Biochemist: The target is an RRM domain-containing protein from Pentapetalae.

Target sequence: MTNSSVYVGNLHEGVNNRVLYDILIQAGYVIDLYIPYDMETNKHKGFAFVKYETKEIADYAVKLFSDIVILYEKTLKFAISRPMTTPNIPSRPSSNRRVYGK

Starting minibinder: GFSPKLLAKFFERVIYEWKKEGKKKGIKYDYVIIIFIKGNDLYIYLYAINVDTGEEESLAQVRVPNLTKKQEEEFIKAFKKIPVKEVKVIVIN

This is the structural model for those sequences.
């Protein structure tokens, strides 16, 4: 498995896919962005996973963003991660994942 | 590195999302961007100010490191295009 995925942590509850996408594209082309949500609370779990086009871009993103982006008074945390596997029969909506392409 | 255009777009997105949440609560905000120049770095801050109470909220802060003077000017130019109440530039020794 290529390590082209990045964990993004310490997310304020007000952070959504659109806000994250717009900062994440600074490092390179985003293939997939997934923010797990808790359907009972209708809030995300405070972290996300982004898949970049290549491992080199993912490594660059971690270096570029680490400890320099503060969003809603929380410093975003970045680390190389395994790709997020979506649980079988996830709570609605699986659309918490956005595929970004051409 | 960070792109002036894309980083300005990120800040516009943050403003848009905060404005939308404020509308749900019946709150109107003014938005202010402050750019500090310290050495070769830019520190870019975004605040929302409740127009009725004057209460300030810090929405975003980004450090853009290791810039040339030309690059600093490009960021400042891009951020001054954002339709906010004020974009203030402050040099720190």
């Amino acid at each position: 498995m290529t390590n082209s995925s990045v964990y993004v942590g310490n997310l304020h509850e007000g952070v959504n896919n659109r806000v994250l996408y717009d900062i994440l594209i600074q490092a390179g082309y985003v293939i997939d962005l997934y923010i797990p949500y808790d359907m009972e609370t209708n809030k995300h779990k405070g972290f996300a996973f982004v898949k970049y086009e290549t491992k080199e871009i993912a490594d660059y993103a971690v270096k570029l963003f680490s400890d320099i982006v503060i969003l809603y008074e929380k410093t975003l945390k970045f680390a190389i991660s395994r790709p997020m596997t979506t649980p079988n029969i996830p709570s609605r909506p699986s659309s918490n994942r956005r595929v970004y392409g051409k | 590195g960070f792109s002036p255009k894309l980083l300005a777009k990120f800040f516009e997105r943050v403003i848009y999302e905060w404005k939308k949440e404020g509308k749900k609560k019946g709150i109107k905000y003014d938005y202010v961007i402050i750019i500090f120049i310290k050495g070769n770095d830019l520190y870019i801050y975004l605040y929302a100010i409740n127009v009725d109470t004057g209460e300030e909220e810090s929405l975003a802060q980004v450090r853009v490191p290791n810039l040339t003077k030309k690059q600093e000017e490009e960021f400042i130019k891009a951020f001054k295009k954002i339709p906010v109440k004020e974009v203030k530039v402050i040099v720190i020794n």

Structural biologist: All structures and binding effects discussed here come from a prediction model, not from laboratory measurement.

Biochemist: The first mutant combines F11Y and E12R in the binder's first helix, where neither Phe11 nor Glu12 steadily touches the target. What happens?

Structural biologist: It scores above the starting design, so both substitutions are kept. Neither new side chain makes a steady contact, though binder Ser58 now packs against target Glu73. The contacts don't clearly explain the gain.

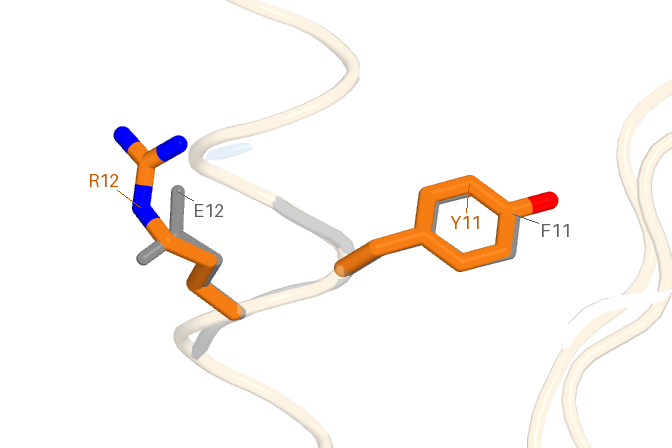
F11Y and E12R, with no target residue close enough to draw; close-ups show old side chains in gray, new ones in orange and target residues in blue. Dashes in these pictures mark polar contacts in a single prediction; the text counts only contacts that most of the models share.

Biochemist: What about S3N? Ser3, in the binder's opening loop, only grazes target Gln26.

Structural biologist: Predicted binding is essentially unchanged, and Ser3 stays. Asn3 makes a backbone hydrogen bond to target Gln26, which apparently adds little.

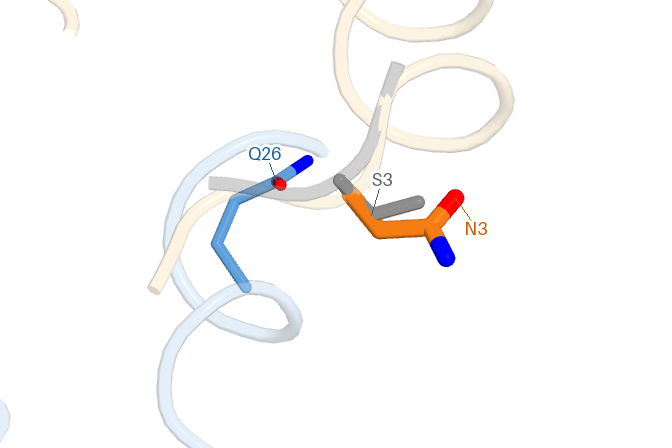
S3N beside target Gln26.

Biochemist: Next come F2Y and L7V. Binder Phe2 nestles against target Gln26, Leu64, Phe65 and Ile68, while Leu7 brushes target Ile23 and Gln26.

Structural biologist: This mutant scores far below the best design so far. Tyr2 keeps those neighbors and hydrogen-bonds to the backbone of target Leu64, but Val7 no longer reaches target Ile23, and binder Val14 loses target Leu71. Either a hydroxyl in a largely nonpolar site or the shorter valine could be responsible.

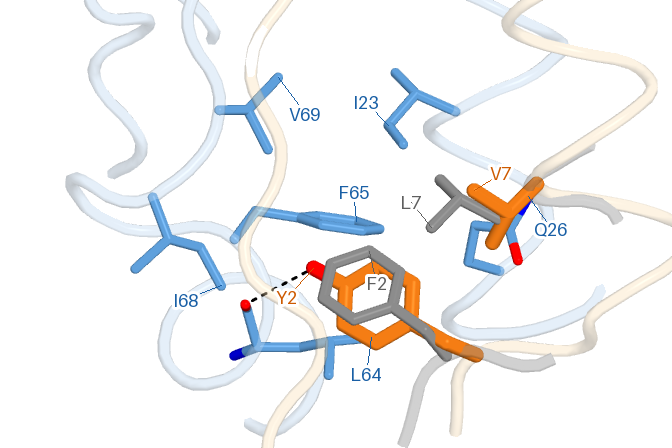
F2Y and L7V among target Ile23, Gln26, Leu64, Phe65, Ile68 and Val69.

Biochemist: And F10I with Q61N? The binder's helical Phe10 rests on target Val19, Asp22 and Ile23; Gln61, in its third strand, pairs backbones with target Ile70 and packs against it.

Structural biologist: The pair is predicted to impair binding severely. Asn61 preserves the strand contacts, but Ile10 loses target Val19. Binder Glu17 also loses its contacts with target Arg18 and Val19, suggesting that the helix sits less well without the ring, although Q61N may contribute.

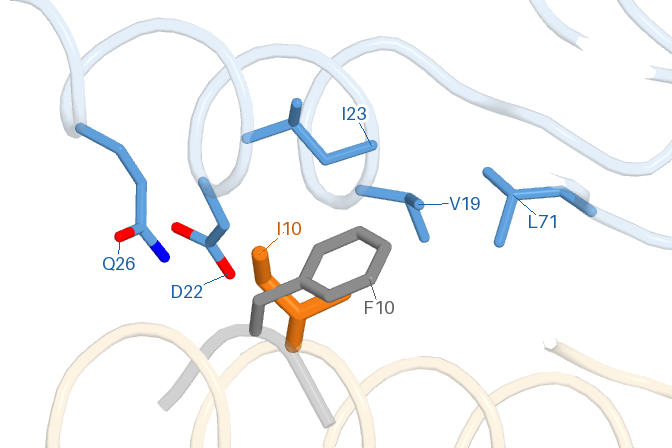
F10I facing target Val19, Asp22, Ile23, Gln26 and Leu71.

Biochemist: How does K9R fare? Binder Lys9, on the same helix, lies against target Asp22 and forms a salt bridge with it.

Structural biologist: It is expected to enhance affinity and is carried forward. Arg9 makes the same contacts, so the reason is uncertain; its broad guanidinium group may engage the carboxylate better.

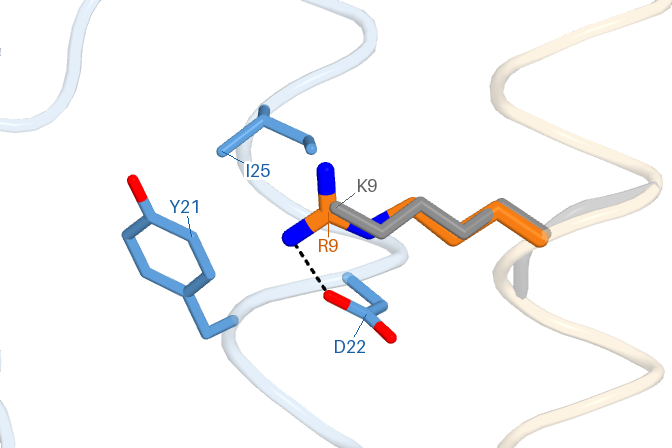
K9R near target Tyr21, Asp22 and Ile25.

Biochemist: Now R13F and Q61I. Binder Arg13 packs against target Arg18, Val19 and Asp22, forming a salt bridge with the aspartate but sitting near the arginine's like charge. Gln61 pairs with target Ile70.

Structural biologist: Predicted binding is sharply reduced. Ile61 maintains the pairing, whereas Phe13 gives up the salt bridge and target Val19, and binder Glu17 loses its bridge to target Arg18. Those losses may outweigh any relief from repulsion, though Q61I could share the blame.

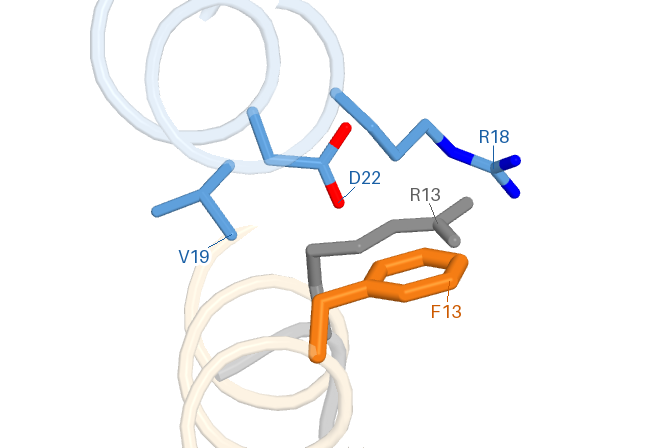
R13F beside target Arg18, Val19 and Asp22.

Biochemist: What of R9G with E17D? Binder Arg9 bridges to target Asp22. Glu17, further along the helix, hydrogen-bonds to target Asn16, forms a salt bridge with target Arg18 and packs against target Val19.

Structural biologist: The combination is computed to be unfavorable. Gly9 cannot form the salt bridge, and glycine tends to loosen helices. Asp17 retains the polar contacts but falls short of target Val19. Either substitution could matter.

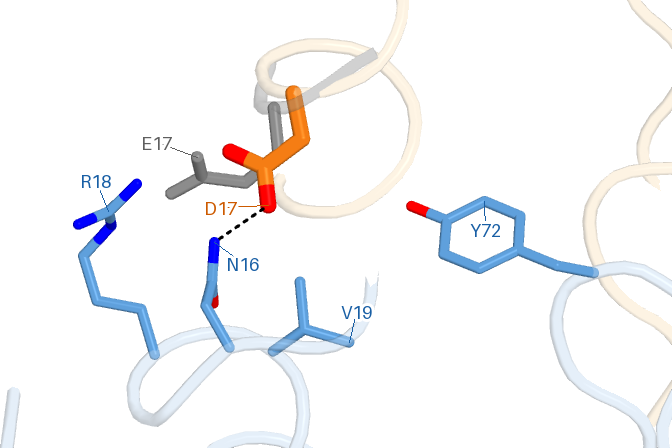
E17D with target Asn16, Arg18, Val19 and Tyr72.

Biochemist: Take F10K and R13V. Binder Phe10 covers target Val19, Asp22, Ile23 and Leu71, and Arg13 bridges to that same aspartate.

Structural biologist: The mutant scores far below the best design so far. The model cannot place it confidently on the target, so its contacts are unknown. Putting a charge on a hydrophobic patch while removing a salt bridge is a plausible cause.

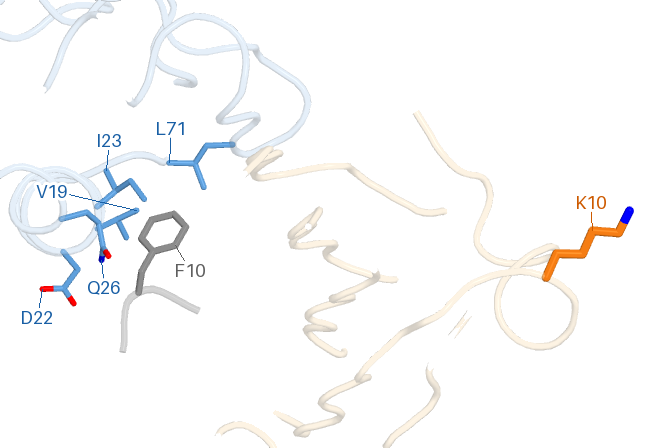
F10K, overlaid on the earlier design's pose, with target Val19, Asp22, Ile23, Gln26 and Leu71.

Biochemist: And R13M with L59E? Binder Arg13 touches target Arg18, Val19 and Asp22, while Leu59, in the third strand, pairs backbones with target Tyr72 and leans on it.

Structural biologist: These are expected to reduce affinity greatly. Met13 still touches target Arg18 and Val19 but loses Asp22. Glu59 keeps its contacts, yet puts a charge where a nonpolar side chain met the tyrosine. Both changes could be costly.

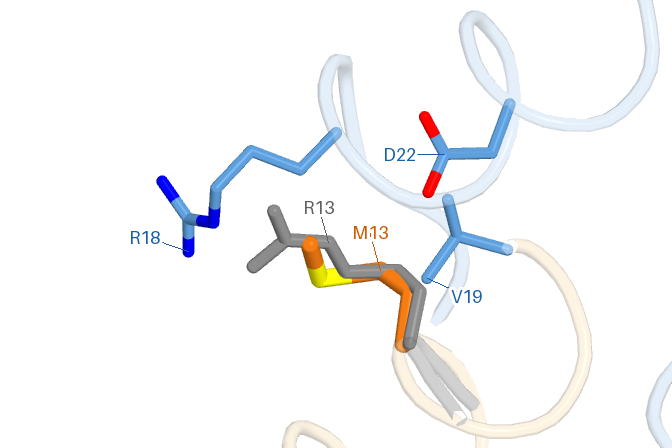
R13M near target Arg18, Val19 and Asp22.

Biochemist: Next is S3N with Y47F. Binder Ser3 skims target Gln26, and Tyr47, in the second strand, has no steady target contact.

Structural biologist: Predicted binding is improved, and both are kept. Asn3 again makes its backbone hydrogen bond to target Gln26, while Phe47 stays off the interface. S3N alone was neutral on an earlier background, which hints at Y47F or the combination, but the contacts offer no explanation.

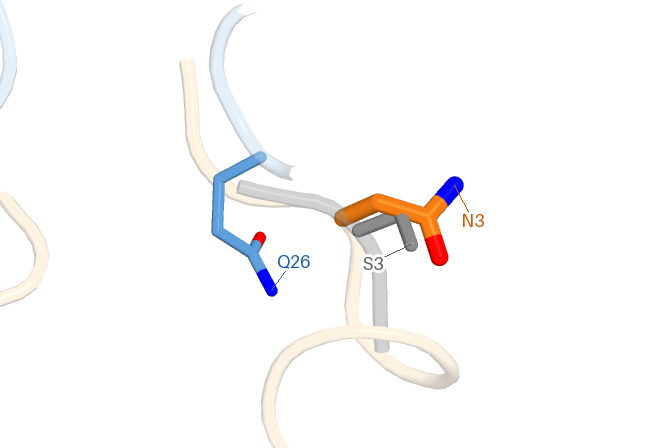
S3N next to target Gln26.

Biochemist: What about E17D with K81A? Binder Glu17 touches target Asn16, Arg18 and Val19; Lys81, in the second helix, makes no lasting target contact.

Structural biologist: This mutant scores below the best design so far. Asp17 again misses target Val19, and binder Arg13 stops packing against target Asp22. Ala81 makes no contact, so the shorter acid is the likelier cause, though it isn't isolated.

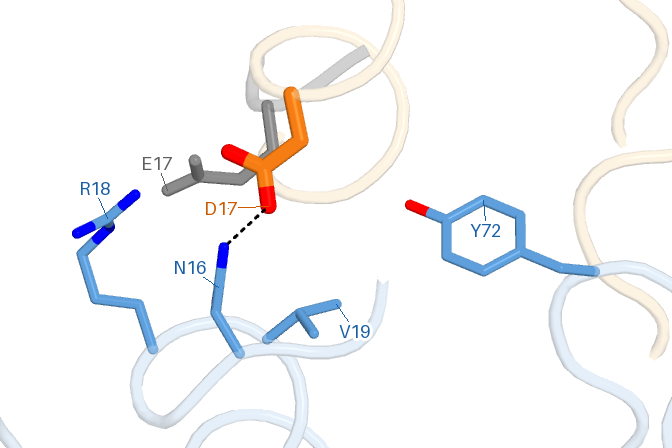
E17D beside target Asn16, Arg18, Val19 and Tyr72.

Biochemist: How about L7F and L59V? Binder Leu7 lightly touches target Ile23 and Gln26, and Leu59 lies against target Tyr72.

Structural biologist: Together they are computed to be highly unfavorable. Phe7 packs against target Ile23 and Val59 holds its strand contacts, but binder Val14 loses target Tyr72. The altered side chain sizes may disturb how the helix and strand enclose that tyrosine.

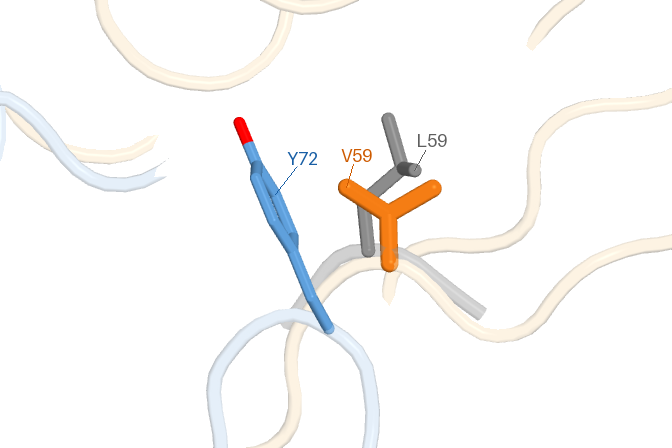
L59V beside target Tyr72.

Biochemist: Consider F2S with L6I. Binder Phe2 sits against target Gln26, Leu64, Phe65 and Ile68, and Leu6 has a backbone hydrogen bond to target Gln26.

Structural biologist: Predicted binding is much reduced. Ser2 only brushes target Gln26, Tyr60 and Leu64. Ile6 packs against target Ile25 and Gln26 but lacks the hydrogen bond. Vacating the ring's hydrophobic site is probably the larger cost.

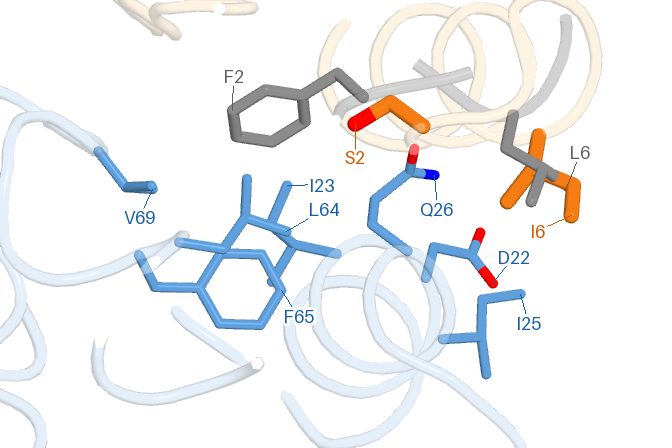
F2S and L6I near target Asp22, Ile23, Ile25, Gln26, Leu64, Phe65 and Val69.

Biochemist: And E17D with E72K? Binder Glu17 contacts target Asn16, Arg18 and Val19, while binder Glu72, in the second helix, has no steady target partner.

Structural biologist: The pair is predicted to impair binding. Lys72 finds no partner either. Asp17 loses target Val19, and binder Arg13 again loses its packing against target Asp22, which fits a need for glutamate's extra methylene.

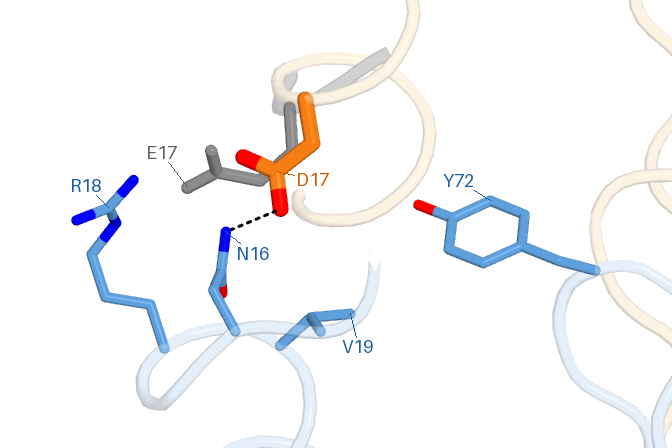
E17D facing target Asn16, Arg18, Val19 and Tyr72.

Biochemist: What if E17D comes with K28N? Binder Glu17 has those same partners, and Lys28, in a loop, doesn't steadily touch the target.

Structural biologist: That is expected to reduce affinity substantially. Asp17 once more lacks target Val19, and Asn28 makes no steady contact. Every mutant containing E17D falls behind, but the contacts don't explain the larger drop here.

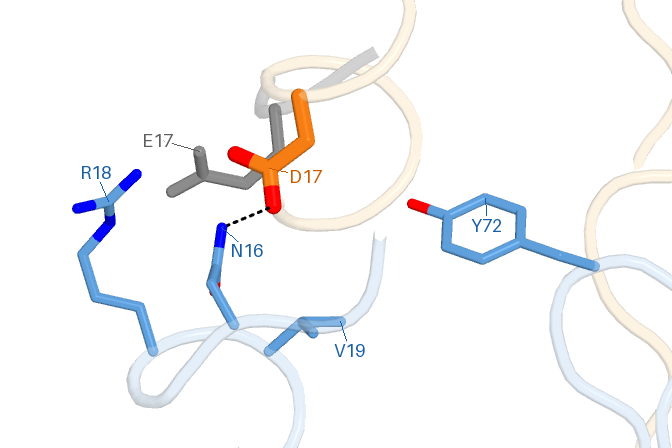
E17D among target Asn16, Arg18, Val19 and Tyr72.

Biochemist: How does P65K do? Binder Pro65 lies in a loop, without a steady target contact.

Structural biologist: Predicted binding is about the same, so Pro65 stays. Lys65 merely grazes target Ile68, probably too lightly to matter.

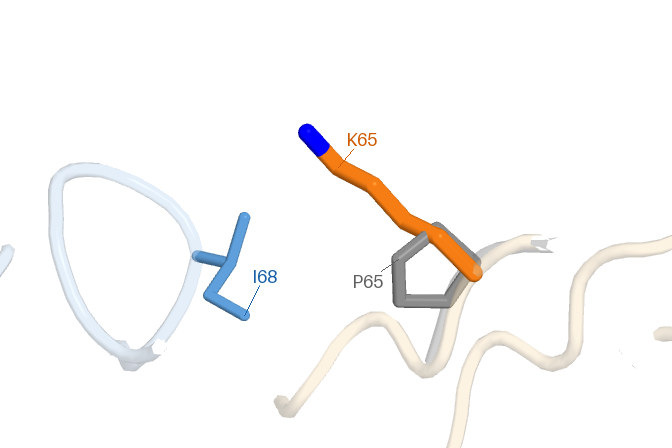
P65K near target Ile68.

Biochemist: And G1Y with F10M? Binder Gly1 makes a backbone hydrogen bond to target Tyr60, and Phe10 covers target Val19, Asp22, Ile23 and Leu71.

Structural biologist: The mutant scores far below the best design so far. Tyr1 keeps the hydrogen bond, but Met10 and binder Glu17 both lose target Val19, although binder Val14 gains it. As with isoleucine, methionine may cover this patch less well than a flat ring, though G1Y could contribute.

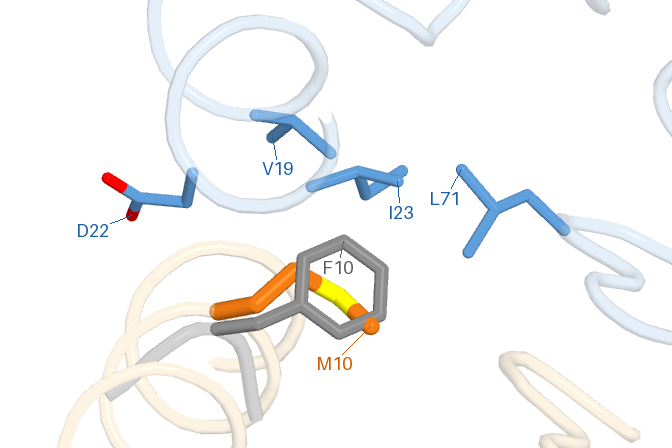
F10M against target Val19, Asp22, Ile23 and Leu71.

Biochemist: Which design is best overall?

Structural biologist: The one carrying S3N, K9R, F11Y, E12R and Y47F. It scores far above the start, and its predicted interface is confident.

Final sequence: GFNPKLLARFYRRVIYEWKKEGKKKGIKYDYVIIIFIKGNDLYIYLFAINVDTGEEESLAQVRVPNLTKKQEEEFIKAFKKIPVKEVKVIVIN

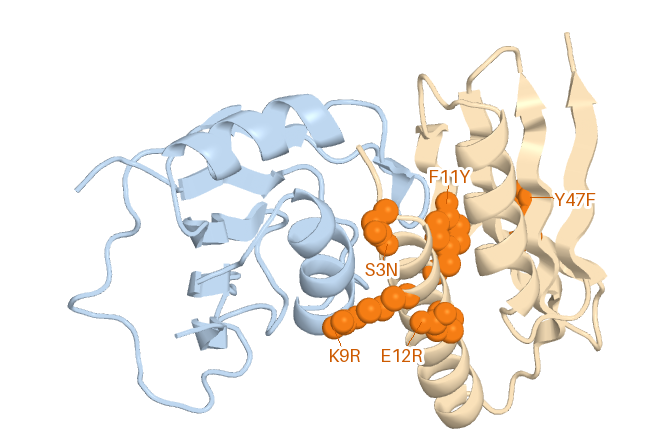
The final complex, with the target pale blue, the binder pale orange and side chains that differ from the start as orange spheres.

Biochemist: So what does this target want from a binder?

Structural biologist: The predictions favor phenylalanine at binder position 2, against target Leu64, Phe65 and Ile68, and at 10, against target Val19, Ile23 and Leu71. They favor arginines at 9 and 13 for target Asp22, and at 17 a glutamate, long enough to touch target Val19 while engaging Asn16 and Arg18. Binder Leu59, Gln61 and Arg63 pair backbones with target Tyr72, Ile70 and Ile68, with binder Val14, Trp18 and Leu59 packing around the tyrosine.

The predictions argue against replacing either phenylalanine, removing the charges facing target Asp22, shortening binder Glu17 or changing the leucines at 7 and 59. Those warnings all come from paired substitutions, so each position's individual contribution remains uncertain.